# A nanobody against the C-terminal domain of a Streptomyces beta-galactosidase

The starting design is a 117-residue nanobody that lies against the strands and an adjoining loop of its target, the C-terminal domain of a Streptomyces beta-galactosidase. All structures and binding outcomes here come from computation, not measurement.

Target sequence: MTGPYAGHRDVETAHRVTPDGTTLLFLLNHGARAAHLTAHAPAADLLTGKRVERGDALPLGPRSVAVLRLQ

Starting nanobody: QVQLQESGGGLVEAGGSLRLSCLGSGLVSSFDYAGWFRQAPGKEREFVASIRLSSGSTNYADSVKGRFTISRDNAKNTVYLQMSSLKPEDTAVYYCAGISPARGLVWGQGTQVTVSS

Structure prediction before any mutation:
């Protein structure tokens, strides 16, 4: 597995480009422990309404999901 | 192809309540999450609430916490937004959204909520 989030054993990533050209990044933590990710691009988290900037901490709890709308 | 349809919008006085519904044939089988977003004239569409369809786990924008409740009825393929203590600044078109890796982000057509003072 390659990409900016590779190295987190239990975190699956998926990308989906919407018809308007926007990329959605799905981060799925299948593990029993929190994953401590770092945002690699500006994004809006569609499930919480919060924005992240590149370099921001992006904690992903056990069995939790983040859905990031990238710019 | 899943289509989402909002209903329940209308005109209401400040302090009042409304319940929005979002119906999607196959909503539960098609999406992992559902959400409500809103867009006031001249503003960007903003997050209101989300729910994980399998567990019922919810999230809310700070501006609506304690006033709005998202819920679902999986047997009816319906997601709800119960809005209480409405304020004029809640005036917007409210959009239902379905979210999954397989389908990305699917929007409904929107329902107008207008809160008069």
């Amino acid at each position: 597995m390659t990409g900016p989030y590779a190295g987190h054993r239990d975190v699956e990533t998926a990308h989906r480009v919407t018809p308007d050209g926007t990329t959605l990044l799905f981060l799925l933590n299948h593990g029993a422990r929190a994953a401590h990710l770092t945002a690699h691009a500006p994004a809006a988290d569609l499930l919480t309404g919060k924005r992240v900037e590149r370099g921001d901490a992006l904690p992903l709890g056990p069995r939790s999901v983040a859905v990031l709308r990238l710019q | 192809q899943v289509q989402l349809q909002e209903s329940g919008g209308g005109l209401v006085e400040a302090g009042g309540s409304l319940r929005l519904s979002c119906l999607g044939s196959g909503l539960v089988s098609s999406f992992d999450y559902a959400g409500w977003f809103r867009q006031a004239p001249g503003k960007e569409r903003e997050f209101v609430a989300s729910i994980r369809l399998s567990s019922g786990s919810t999230n809310y924008a700070d501006s609506v916490k304690g006033r709005f409740t998202i819920s679902r009825d999986n047997a009816k393929n319906t997601v709800y937004l119960q809005m209480s203590s409405l304020k004029p600044e809640d005036t917007a078109v409210y959009y239902c959204a379905g979210i999954s890796p397989a389908r990305g982000l699917v929007w409904g057509q929107g329902t107008q909520v207008t809160v008069s003072s």

Residues are numbered sequentially along each chain, not by an antibody scheme.

The binder's framework residues F37 and F47 both rest on target L46, and F47 extends over the loop to target L47, T48 and G49. In CDR2, S50 and N59 hydrogen-bond to the backbone of target L47, and R52 to that of target R63. Y33 of CDR1 lies against target L47 and V65. CDR3 covers the strands: I99 touches target F26 and V67, P101 touches target F26, and the backbone of A102 hydrogen-bonds to target R16.

Each candidate is compared with the parent, the best design up to that point. Swaps always refer to the binder.

## CDR3 and CDR1 on the hydrophobic face

The first candidate carries I99L, in CDR3, where isoleucine sits against target F26 and V67. Is I99L predicted to be deleterious to binding?

Result: Yes, deleterious. The model finds no reliable placement for this candidate. Leucine is as large and as hydrophobic as isoleucine but branches one carbon farther out, so shape probably matters here.

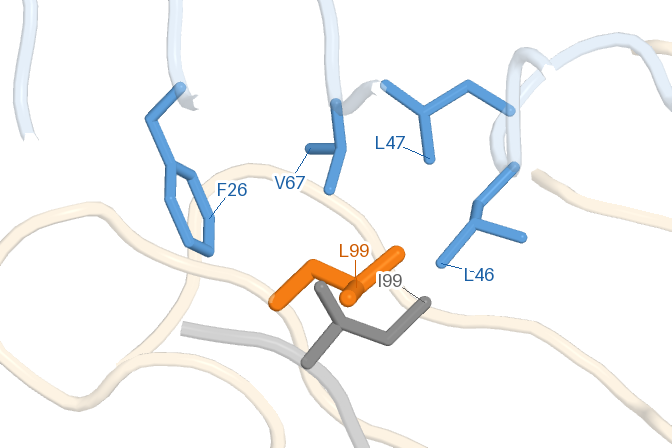
I99L beside target F26, L46, L47 and V67, with the old side chain in gray, the new one in orange and target residues in blue. In every panel, a dashed line is a polar contact in that particular model; the description keeps to bonds found in a majority of the models.

In CDR1, the ring of Y33 covers target L47 and V65. For predicted binding, is Y33L an upgrade or a downgrade?

Result: A large downgrade, with no dependable bound pose. Leucine keeps the hydrophobic character but may lack the broad, flat surface to span both target side chains.

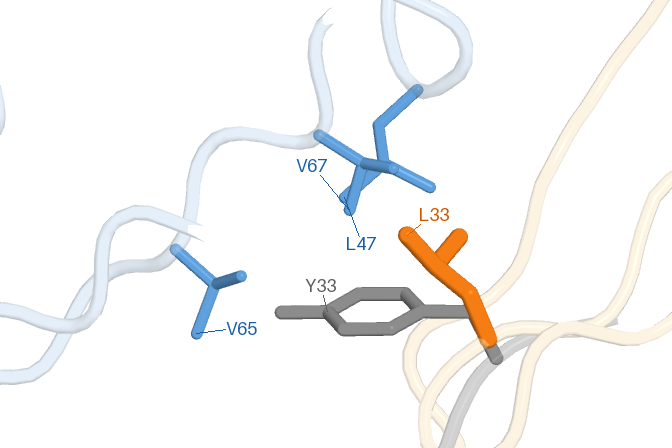
Y33L overlaid on the parent's pose, with target L47, V65 and V67.

P101R and A102I come together in CDR3. The proline touches target F26, and the alanine's backbone bonds to target R16. What is the computed verdict on the pair?

Result: Neutral. R101 forms a salt bridge with target E12 and lies along target F26 and L28, while I102 keeps the backbone bond. The added contacts bring no net gain, perhaps because an exposed salt bridge must compete with water, though neither swap can be judged alone.

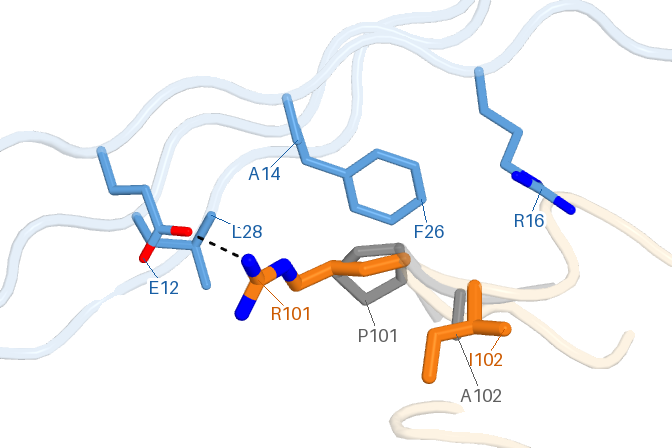
P101R and A102I with target E12, A14, R16, F26 and L28.

S100, also in CDR3, only grazes target F26. Is the binder expected to bind better with S100E?

Result: No, far worse. The complex can no longer be placed with confidence. So light a contact does not explain the loss; a longer, charged side chain may be hard to accommodate near the hydrophobic face.

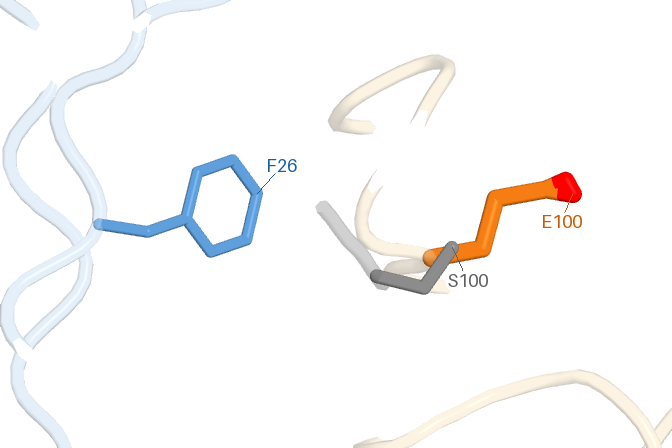
S100E overlaid on the parent's pose, with target F26.

Y33R puts arginine in place of the ring that lies on target L47 and V65. Is it deleterious to modelled binding?

Result: Yes, severely, and no trustworthy pose emerges. Leucine and valine offer nothing to pair with a positive charge, and a flexible chain is probably a poor substitute for a ring.

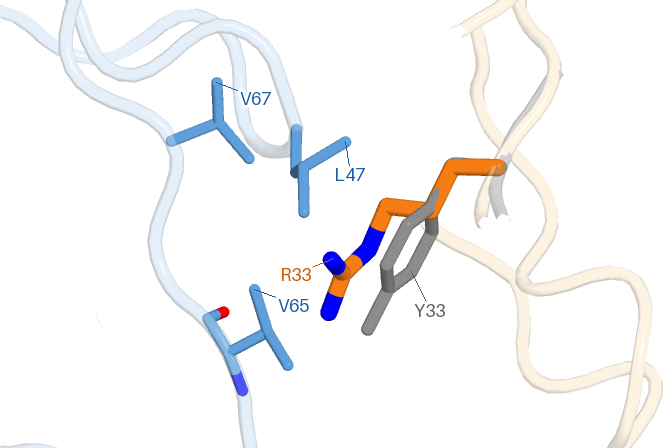
Y33R overlaid on the parent's pose, with target L47, V65 and V67.

P101I replaces the CDR3 proline that rests on target F26. Is this an upgrade or a downgrade in predicted binding?

Result: An upgrade, and this candidate becomes the parent. I101 reaches target L28 as well as F26, and the backbone hydrogen bond to target R16 moves from binder residue 102 to 101. Wider hydrophobic coverage and release from proline's backbone constraints may both help. Arginine also reached L28 without a gain, but it came with a charge and a second swap.

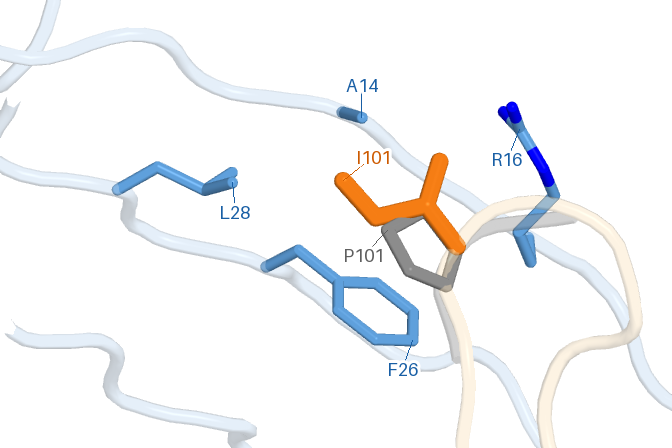
P101I with target A14, R16, F26 and L28.

The next candidate combines Y33F, at the ring over target L47 and V65, with L105V, at a CDR3 leucine that just brushes target T18, L24 and L46. What is the verdict on predicted binding?

Result: Beneficial, and both swaps join I101 in the new parent. F33 keeps the tyrosine's contacts, so the hydroxyl appears dispensable, and V105 settles against target L24. Both suit a nonpolar surface, but the credit cannot be divided between them.

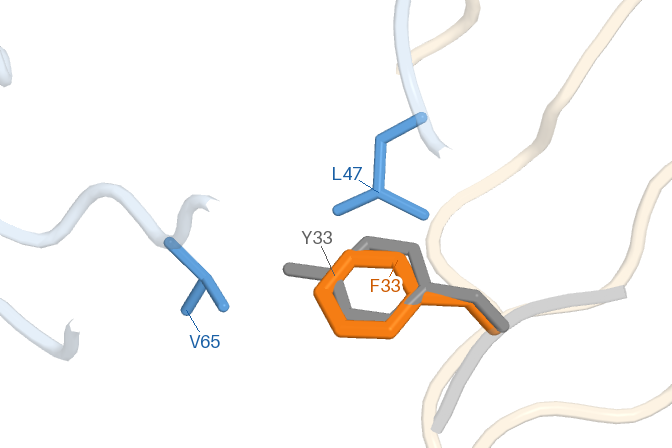
Y33F with target L47 and V65.

In this parent, I101 lies against target A14, F26 and L28, and its backbone bonds to target R16. Is the binder computed to bind better with I101L?

Result: No, about the same, so isoleucine stays. L101 keeps target A14, F26 and the backbone bond but lets go of target L28. That contact is apparently not essential, and this position seems less particular about branching than position 99.

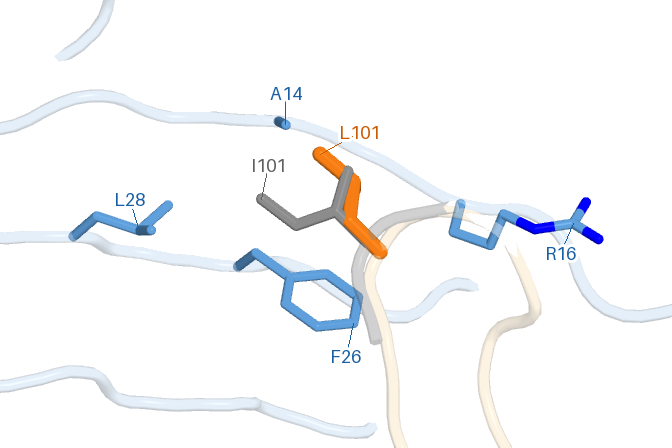
I101L with target A14, R16, F26 and L28.

## CDR2 and the surface around target L47

S50 in CDR2 rests against target L47 and hydrogen-bonds to its backbone. Is S50Y expected to be deleterious to binding?

Result: Yes, strongly. The model cannot settle on a bound arrangement. Serine makes its bond at close range, and tyrosine probably has no room there, nor a way to put its hydroxyl in the same place.

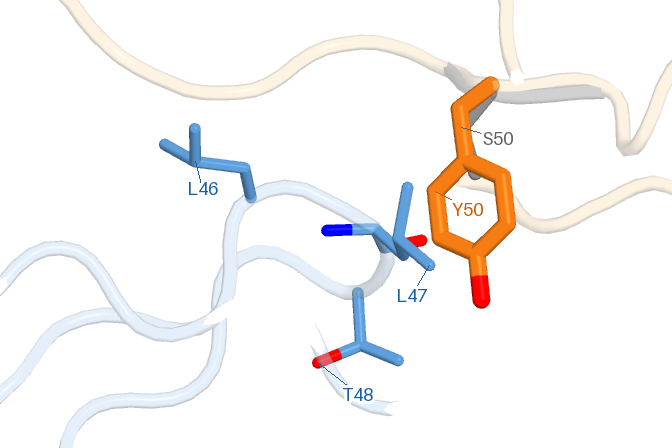
S50Y overlaid on the parent's pose, with target L46, L47 and T48.

F33W changes the ring on target L47 and V65, and G104V changes a CDR3 glycine in faint contact with target L24 and F26. For modelled binding, is the pair an upgrade or a downgrade?

Result: A steep downgrade, without a credible pose. Both swaps add bulk, and either or both could crowd the interface. This candidate cannot tell us whether tryptophan alone would fit.

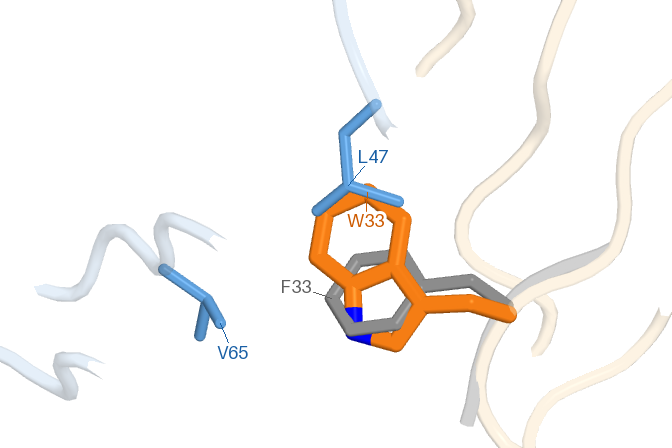
F33W overlaid on the parent's pose, with target L47 and V65.

R52D reverses the charge of the CDR2 residue that hydrogen-bonds to the backbone of target R63. What is the predicted verdict?

Result: Neutral, and the parent keeps its arginine. D52 makes no lasting contact with the target. The lost bond presumably contributes little, as is common where water can take over as the partner.

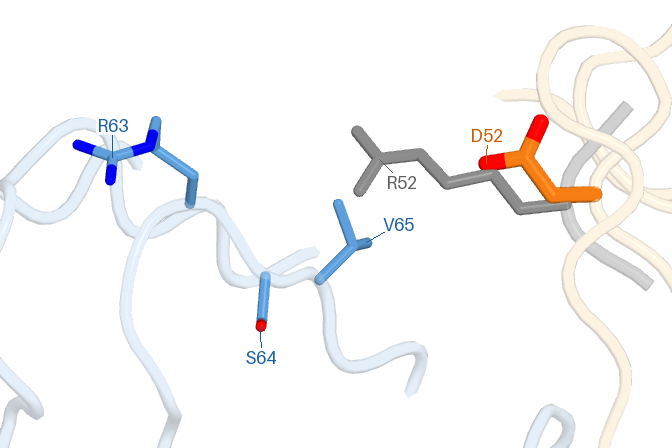
R52D with target R63, S64 and V65.

F33T puts threonine where phenylalanine spans target L47 and V65. Does the model have the binder binding better with F33T?

Result: No, much worse. T33 touches only target V65. Binder S50 also stops packing against target L47, and binder I99 loses target V67. The ring therefore seems to support the fit of its neighbors as well as making contacts of its own.

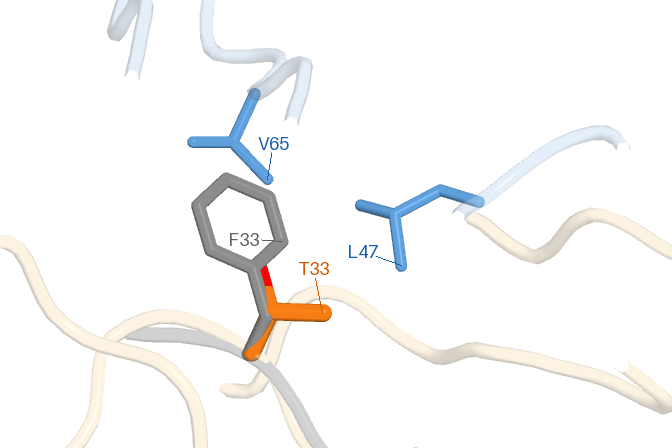
F33T with target L47 and V65, the parent overlaid on the candidate's pose.

F33R again replaces the ring on target L47 and V65, now together with S100T at the serine that skims target F26. Is the pair predicted to be deleterious?

Result: Yes, heavily, leaving the binder's placement uncertain. Arginine at 33 was already very costly alone in the starting design and could account for this. The effect of threonine at 100 remains unknown.

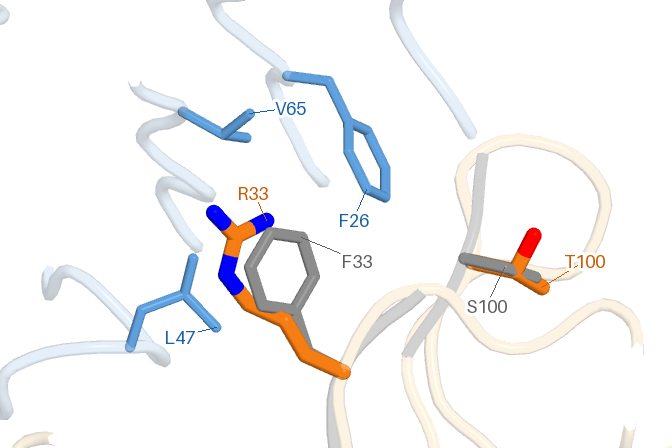
F33R and S100T overlaid on the parent's pose, with target F26, L47 and V65.

S50D alters the serine bonded to the backbone of target L47, and I99S alters the isoleucine that now touches target F26, L46 and V67. In computed binding, is this candidate an upgrade or a downgrade?

Result: A major downgrade, with no convincing pose. Aspartate puts a charge against the target loop, while serine removes much of the hydrophobic surface at 99. Either could be responsible.

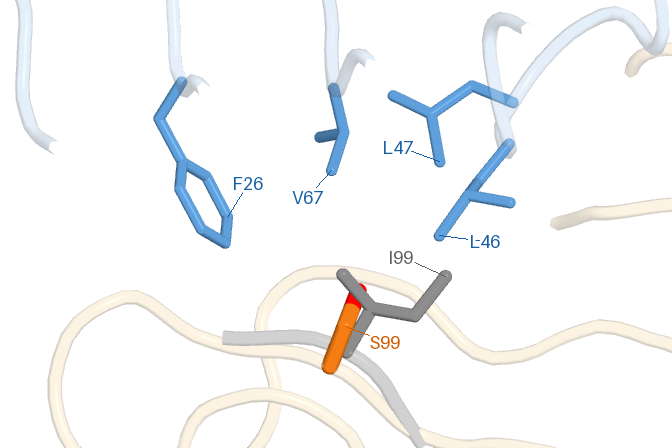
I99S overlaid on the parent's pose, with target F26, L46, L47 and V67.

## CDR3 beside target L24 and F26

G104L gives a side chain to the glycine that lightly meets target L24 and F26. What is the verdict on expected binding?

Result: Highly detrimental. L104 does lie against target R16, T18 and L24, but binder V105 loses its hold on target L24. The leucine probably takes more space than is available and displaces its neighbor, so new contacts need not mean a better fit.

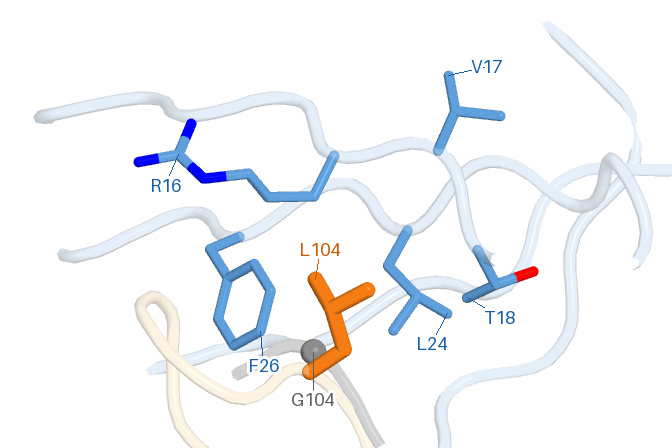
G104L with target R16, V17, T18, L24 and F26.

S100P places proline at the serine on the fringe of target F26. Is the binder predicted to bind better with it?

Result: No, far worse, and no reliable complex is found. Proline restricts the backbone and removes its amide hydrogen. Since glutamate was also costly, serine may matter more for the shape of CDR3 than for any direct contact.

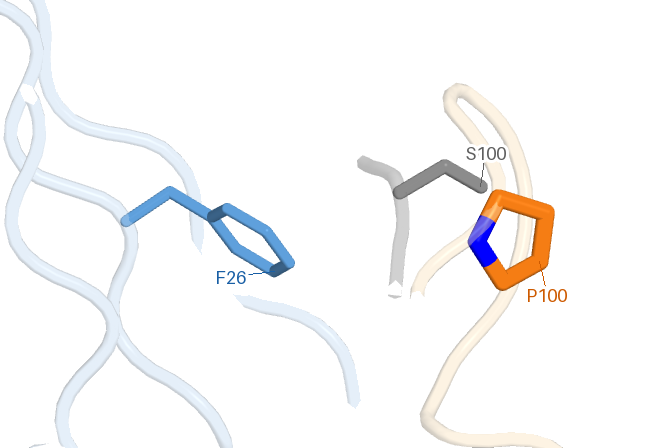
S100P overlaid on the parent's pose, with target F26.

G104A adds a methyl group to the glycine that sits just within reach of target L24 and F26. Is it deleterious to predicted binding?

Result: No; it is advantageous, and the swap is kept. A104 makes only glancing contact with target R16, T18, L24 and F26, and binder V105 stays on target L24. Such contacts explain little. A methyl may fill a gap too small for leucine, or steady the loop by reducing glycine's flexibility.

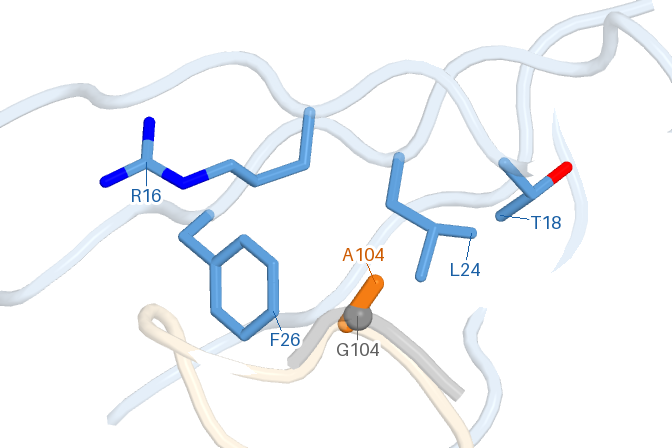
G104A with target R16, T18, L24 and F26.

## The whole interface

The best design carries Y33F, P101I, G104A and L105V. It is predicted to bind far better than the start, and its interface is modelled with confidence. The model also shows a salt bridge between the unchanged binder residue E44 and target R51.

Final nanobody: QVQLQESGGGLVEAGGSLRLSCLGSGLVSSFDFAGWFRQAPGKEREFVASIRLSSGSTNYADSVKGRFTISRDNAKNTVYLQMSSLKPEDTAVYYCAGISIARAVVWGQGTQVTVSS

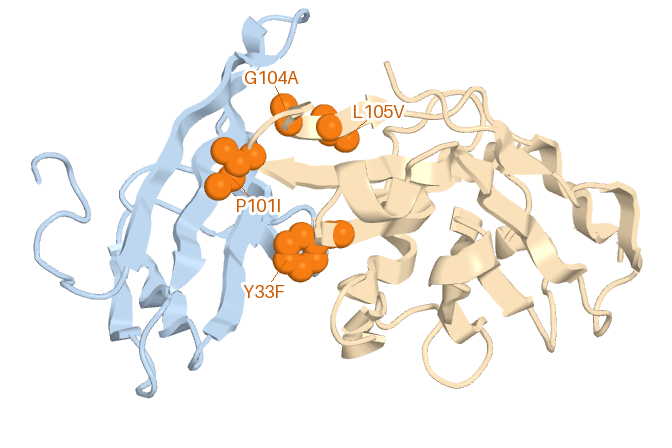
The whole final complex, with the target in pale blue, the binder in pale orange and side chains that differ from the start as orange spheres.

What does this target want from a binder? The predictions favor closely fitted nonpolar side chains over target L24, F26, L46, L47, V65 and V67. Binder position 33 does best with an aromatic ring, phenylalanine or tyrosine, and position 99 prefers isoleucine even to leucine. Position 101 accepts either of those aliphatic residues, with its backbone bonded to target R16. Alanine suits 104, and valine at 105 fits against target L24, though it was tried only alongside Y33F.

The predictions also favor keeping serine at binder position 50, bonded to the backbone of target L47, and at 100 within CDR3. Binder F37, F47 and N59 hold the target loop in both the starting and final models but were never varied. Position 52 is more forgiving, and a salt bridge to target E12 came with no net gain.

The changes they weigh against are loss of the ring at 33, a bulky side chain at 50 or 104, and glutamate or proline at 100.